# Substitutions in a minibinder against a bacterial DUF4276 family protein

The target is a DUF4276 family protein from bacteria.

Target sequence: MSKIPKKIGIIAEDESDVEAIRELIKRITGKNNIGFKHFVGRGCGKIKRKADDWATQLKKRGCSVLILIHDLDRNKYEDLYDIIHKSIHPFVISKTLINIPTEEMEAWFLADEKGIKSALNLRKAPKKYHHPETIKSPKEVLGNEIEKASNNSKIYLNTKHNLLIAKAIDIDIVKSKCKSFKALHEFVIDSKI

Starting minibinder: MSIRRLLRYIVEKGGGPISDDELRELVDAYEEFIGSGDSDPAVRLRARRKFLRLARRFYRRLQ

Predicted complex (target, then binder):
């Protein structure tokens, strides 16, 4: 039988990023039978140092697709991409994406204020952002918007709230506003998961 | 320092010394306290005390 689930490896800076990416991949593909393996490397140097070893381990564990996600964090895109690319090239997993949210993954969530309202059952919708990838500190902005829209009854905690928001955001809205998310979406579709 | 600013400080600085489960517990205690607005005064006082005990414990750990 050829119904063995695809296994996707994820390398990220923290667990909340992994949980959000897993949810978004399931939603993009419409599939629930996807296997996931991951490594988390807190601190910007950790991923650059360990990425090749972790990619090798993910391949050994049967991953046929690799997504390495790393926030831009005000670096020059080309410089960060080149450092990460050098650390894992040549790719041991041929279907590999280096994905760099601008400036942080939380910018994707700020693309859909109605999705945030629904996800967290807020009294009112947060502010609408037309160009979320221009926000210098999206995590801080998201936290402020959640606190305001909840009349200070909620305090943003990414490990609690990011998965809830990832389940509710409108994929097409985020794709239209966020180039880094569009790149993830296209990669996931092209990988035929 | 206000209750909200204390909580935000702990959440922003807590990674590592304070586990994700502990931060969740603190945020849940805050929401329970805020949601106790018109409850029996004794219920509200207990919710406030629970939140402040956690917040003070975690704040000390960050010092």

All structures and effects described here come from computation, and none was measured by experiment.

## Round 1: V27W

V27, on the binder's second helix, rests against target L157. Would tryptophan make more of this hydrophobic contact?

The substitution is predicted to be very damaging, so the starting design remains the parent, the best design so far. No reliable binding arrangement emerges, perhaps because the indole ring needs more room than the site offers.

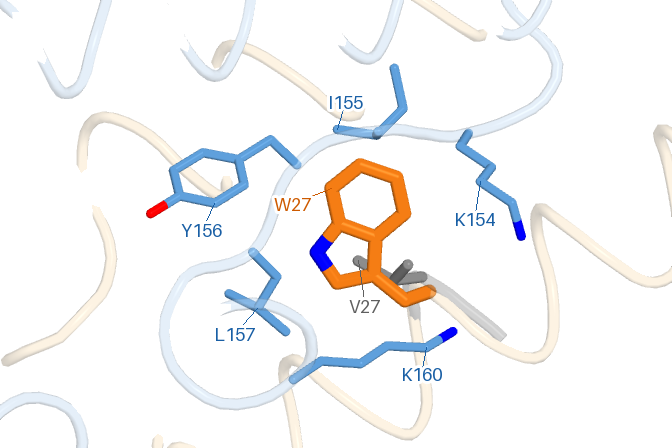
V27W laid onto the parent's pose near target L157 and K160, with the old side chain gray, the new one orange and target residues blue. Only one of the repeated predictions is pictured each time, with dashes for its possible hydrogen bonds; the discussion ignores those that don't recur across predictions.

## Round 2: R24Y

On the same helix, binder R24 lies against target K160. Can tyrosine take its place?

Predicted affinity is far lower, and the parent stays. The complex becomes uncertain; a rigid ring may fit poorly where arginine can bend.

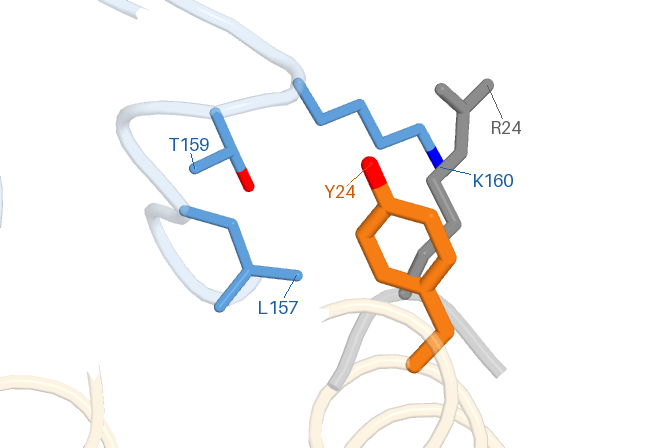
R24Y beside target L157, T159 and K160.

## Round 3: D20F, L23E, Y30N and E31L

Binder D20 touches target T159, and L23 touches target L157. Y30 hydrogen-bonds to the target's N152 backbone and covers its S153 and I155, while E31 forms a salt bridge with its K160. What follows from replacing them all?

Predicted binding is greatly reduced, and the set is dropped. There is no dependable model, though a charge beside leucine and a lost salt bridge are plausible costs.

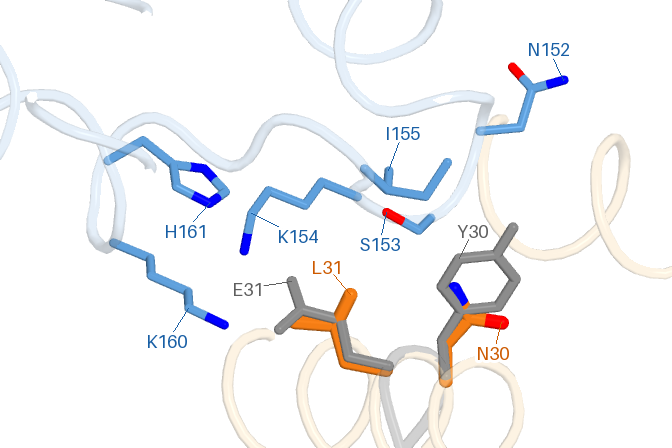
E31L and Y30N laid onto the parent's pose near target N152, I155 and K160.

## Round 4: R4Q

R4, on the binder's first helix, leans on target N152. How does neutral glutamine compare?

It is predicted to be tolerated, with no clear gain, so R4 stays. Q4 keeps the contact and adds a hydrogen bond to N152, suggesting that a positive charge is optional here.

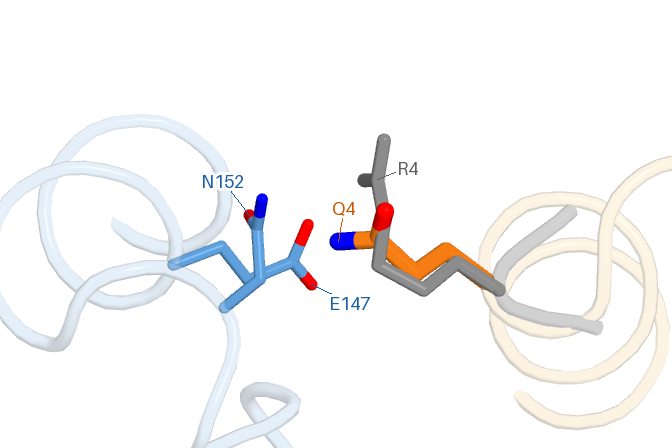
R4Q with target E147 and N152.

## Round 5: R4E, R8E, D20E and E31D

Binder R4, D20 and E31 meet target N152, T159 and K160, respectively. R8 hydrogen-bonds to target N144 and pairs with target E147. What if the arginines reverse charge and the acids change length?

The combination is expected to hurt and is discarded. Its placement is uncertain. Repulsion from the target's E147 could contribute, as could the shorter reach of D31.

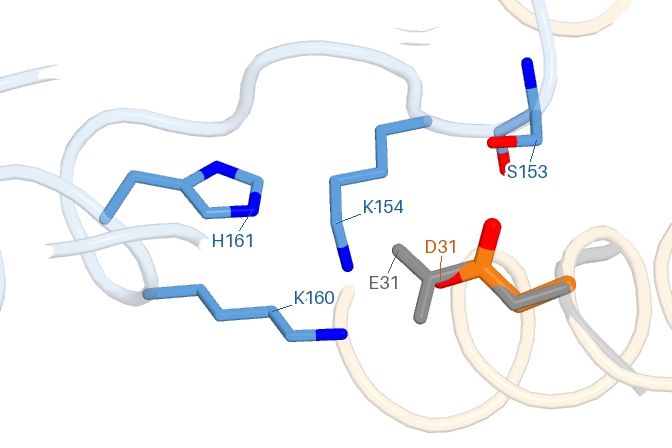
E31D laid onto the parent's pose near target K154 and K160.

## Round 6: R24A

Is a methyl group enough where binder R24 lies along target K160?

Alanine is far inferior by the score and is not kept. No convincing complex forms in the prediction, so this position probably needs more side chain to cover the lysine.

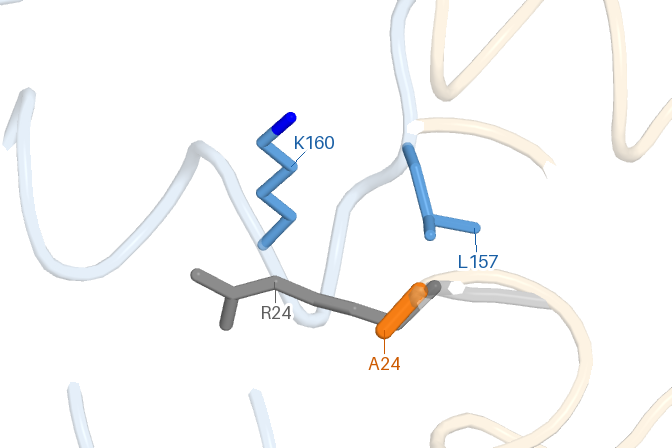
R24A laid onto the parent's pose beside target L157 and K160.

## Round 7: V11F and D20Y

Binder V11, on the first helix, only grazes target Y156 and L157, while D20 touches target T159. How do aromatic rings fare here?

The pair is predicted to be severely damaging, and the parent stands. With no trustworthy model, crowding by either ring is only a guess.

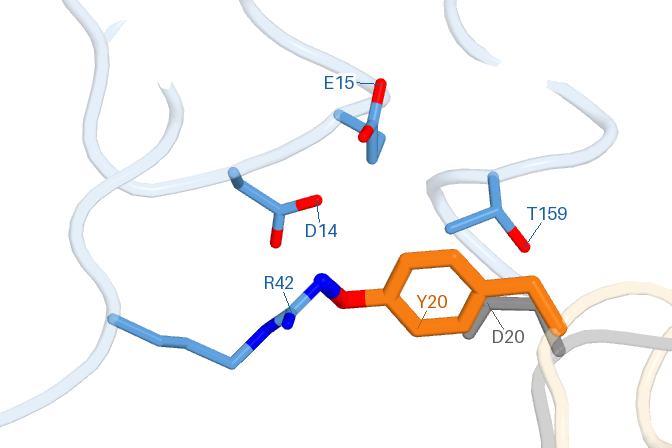
D20Y with target R42 and T159.

## Round 8: I34M

Binder I34, farther along the second helix, sits against target S153. What does unbranched methionine do?

Predicted binding is improved, and this design becomes the parent. M34 still touches S153, and binder E31 now also lies against target K154. The flexible side chain may let the helix settle closer.

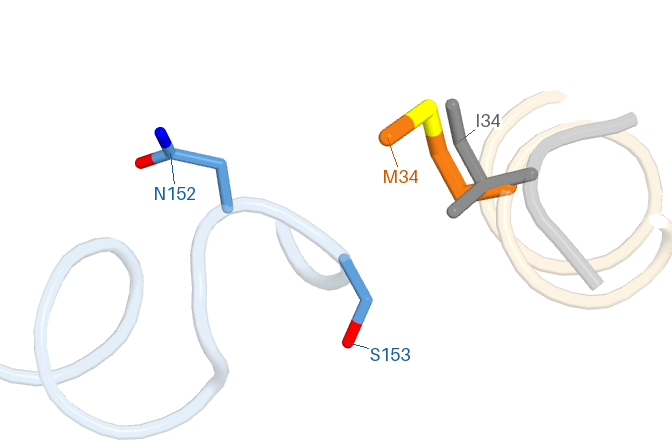
I34M beside target N152 and S153.

## Round 9: R8K and V11I

Binder R8 bonds with target N144 and E147, and V11 just brushes target Y156 and L157. Do conservative substitutions matter here?

Together they are predicted to be advantageous, and both are carried forward. K8 loses the N144 hydrogen bond but keeps the E147 salt bridge and lies against E147 and target I155. I11 packs against L157. Better hydrophobic coverage is a likely reason, though neither substitution is tested alone.

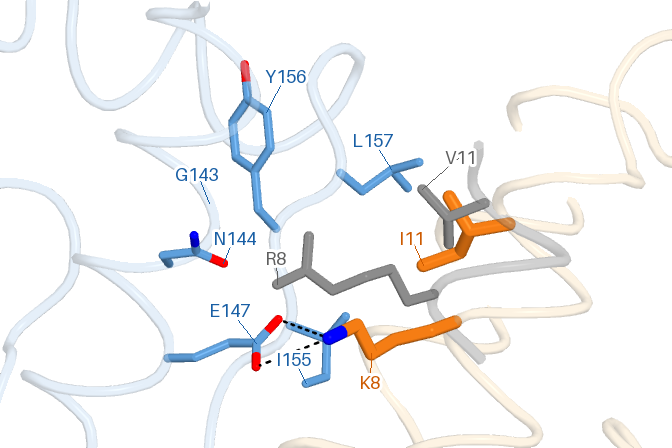
R8K and V11I with target N144, E147, I155 and L157.

## Round 10: L7I, R24I, Y30M and E31Q

Binder L7 touches target I155. In this parent, R24 hydrogen-bonds to the target's T159 backbone and touches its K160, Y30 spans target N152 to I155, and E31 pairs with target K154 and K160. How does a less polar face perform?

Predicted affinity is much lower, so nothing is kept. I7 retains its contact, but I24 scarcely reaches the target and M30 touches only I155. Q31 trades the salt bridges for a hydrogen bond to the I155 backbone. These losses together probably outweigh the new bonding.

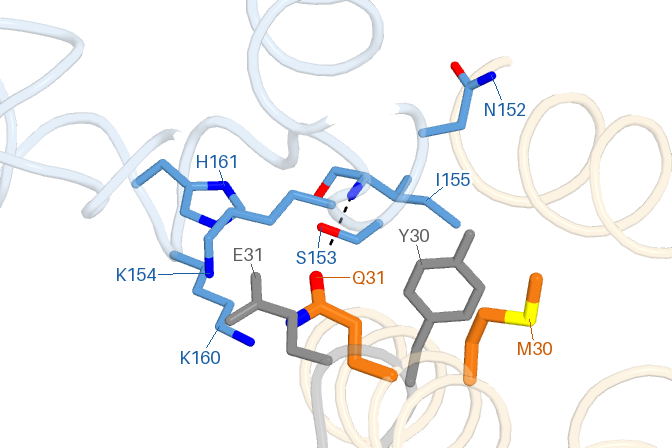
E31Q and Y30M near target N152, K154, I155 and K160.

## Round 11: R24I and V27I

Binder R24 engages target T159 and K160, and V27 touches target L157. What about isoleucine at both positions?

The pair is inferior by the score and is set aside. I27 reaches target I155 as well as L157, but I24 keeps only K160, and binder Y30 loses target K154. The extra bulk at 27 may nudge the helix out of place.

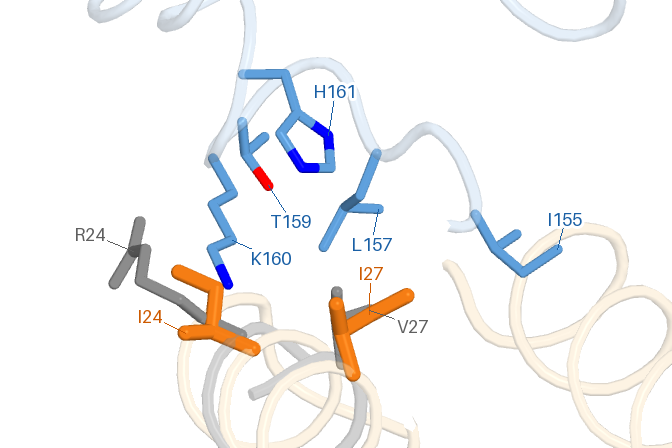
V27I and R24I with target I155, L157, T159 and K160.

## Round 12: D28N and E31F

Binder D28 and E31 both form salt bridges with target K160, and E31 also pairs with target K154. Can neutral residues serve instead?

This is expected to hurt badly, and the parent is retained. The arrangement becomes unreliable, plausibly because both lysines lose their acidic partners.

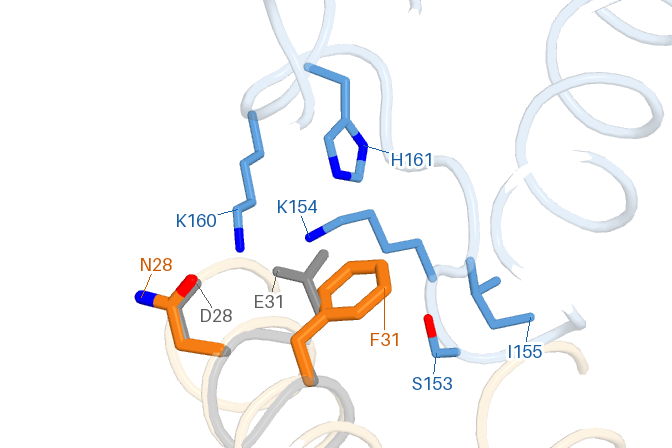
E31F and D28N laid onto the parent's pose near target K154 and K160.

## Round 13: A42E

Binder A42, on the third helix, has no lasting contact with the target. Does a charge there matter?

Predicted binding is essentially unchanged, and alanine stays. E42 makes no stable contact either, which probably explains the tolerance.

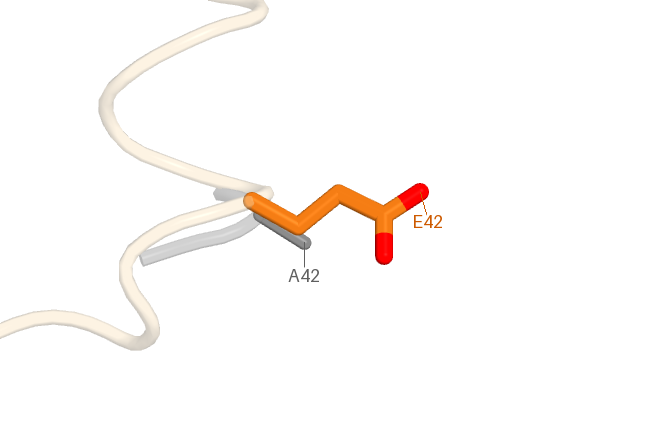
A42E, with no target residue close enough to draw.

## Round 14: M34N

Binder M34 rests on target S153. Would polar asparagine suit that serine?

Predicted affinity is far lower, so methionine remains. No well-defined complex results. As isoleucine and methionine both support one, nonpolar bulk seems to matter here, and asparagine may also weaken the helix.

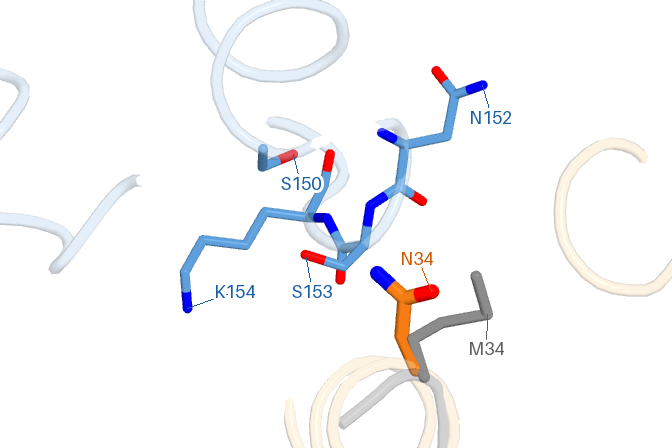
M34N laid onto the parent's pose near target N152 and S153.

## Round 15: D20L, R24H, Y30V and E31G

Binder D20 and R24 cover target T159 and K160, Y30 spans target N152 to I155, and E31 pairs with target K154 and K160. What happens when all are exchanged?

Predicted binding is sharply reduced, and the variant is abandoned. The binder shifts. L20 and H24 still reach T159, but V30 holds only I155 and G31 hardly touches the target. Binder R4 loses its contacts and K8 its salt bridge, suggesting that the replaced residues help position both helices.

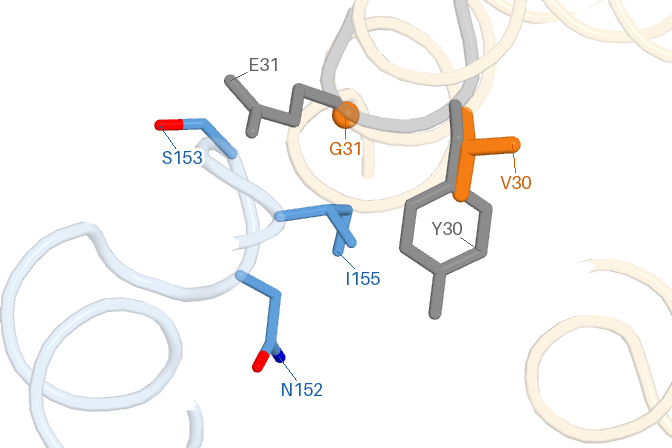
Y30V and E31G near target N152, S153 and I155, with the old binder laid onto the new pose.

## Round 16: R5Q, G15R, R24I and D28T

Binder R5, on the first helix, and G15, in the following loop, make no persistent target contact. R24 engages target T159 and K160, and D28 pairs with K160. How does this mixture fare?

It is predicted to be advantageous, and the whole set enters the parent. R15 hydrogen-bonds to target N158, while Q5 stays clear of the target. I24 packs against T159 and K160, T28 hydrogen-bonds to K160, and binder V27 now touches that lysine too. The loop contact and closer packing may explain the gain. R24I also appeared in losing rounds, so its own effect is unresolved.

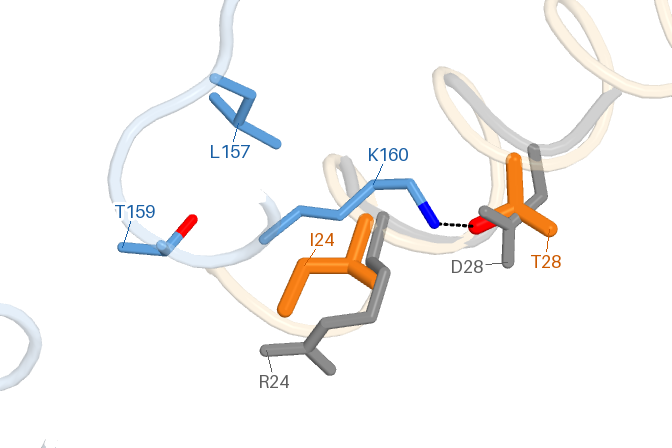
R24I and D28T with target L157, T159 and K160.

## Round 17: D20N, L23R, Y30L and E31D

Binder D20 now forms a salt bridge with target R42 while touching target T159. L23 meets target L157, and Y30 spans target N152 to I155. E31 pairs with target K154 and K160 and hydrogen-bonds to target H161. Can these positions change together?

The set is far inferior by the score and is rejected. No credible placement is found. Lost polar bonds and a charge beside L157 are possible causes.

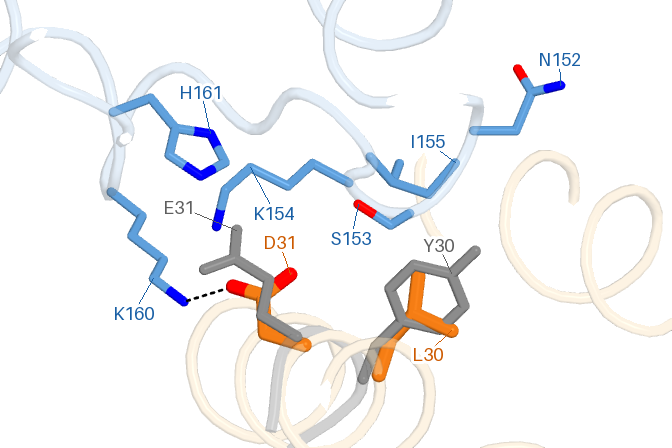
E31D and Y30L near target N152, K154, K160 and H161.

## Round 18: R15Q, D20Q, I24T and E31Q

Binder R15 bonds to target N158, D20 to target R42, and E31 to target K154, K160 and H161, while I24 covers target T159 and K160. Are neutral polar side chains sufficient?

They are predicted to be highly damaging, and the parent stays. The complex is again uncertain. Glutamine cannot form salt bridges and threonine offers less hydrophobic surface, either of which could contribute.

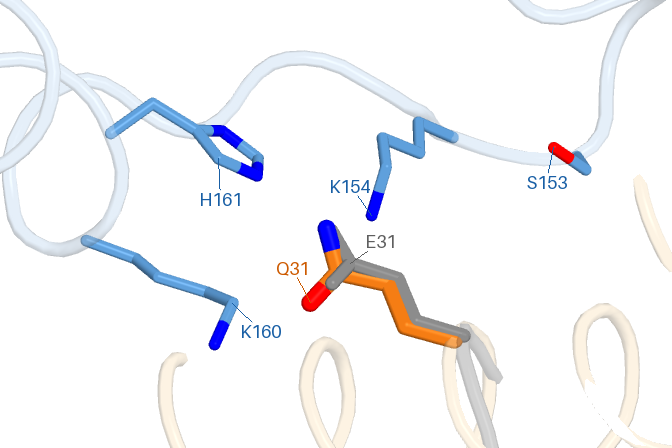
E31Q laid onto the parent's pose near target K154, K160 and H161.

## The final design

The best design comes from round 16 and carries R5Q, R8K, V11I, G15R, R24I, D28T and I34M. Its predicted binding is greatly improved over the start, and its interface is modelled with confidence.

Final sequence: MSIRQLLKYIIEKGRGPISDDELIELVTAYEEFMGSGDSDPAVRLRARRKFLRLARRFYRRLQ

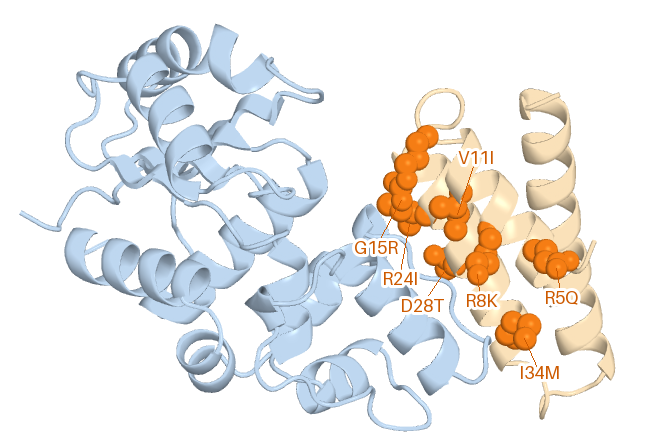
The final complex, with the target pale blue, the binder pale orange and side chains that differ from the start as orange spheres.

## What the predictions favor

The predictions favor a binder that covers the target's stretch from N152 to H161 with aliphatic side chains flanked by polar partners. Binder L7 covers target I155, L23 and V27 cover target L157, I24 lies on target T159 and K160, and methionine at 34 suits target S153.

Binder Y30 supplies broad packing and a hydrogen bond to the target's N152 backbone, while E31 reaches target K154, K160 and H161. Every variant replacing either fared worse, though always alongside other substitutions. At the edges, the preferred design places an acid at 20 opposite target R42, positive residues at 4 and 8 opposite target E147, and hydrogen-bonding side chains at 15 and 28 for target N158 and K160. Position 4 also tolerates glutamine.

The predictions argue against large rings at binder positions 24 and 27, alanine at 24 and asparagine at 34. Less directly, they discourage charge at 23, acids facing target E147, and shortening or neutralizing binder E31.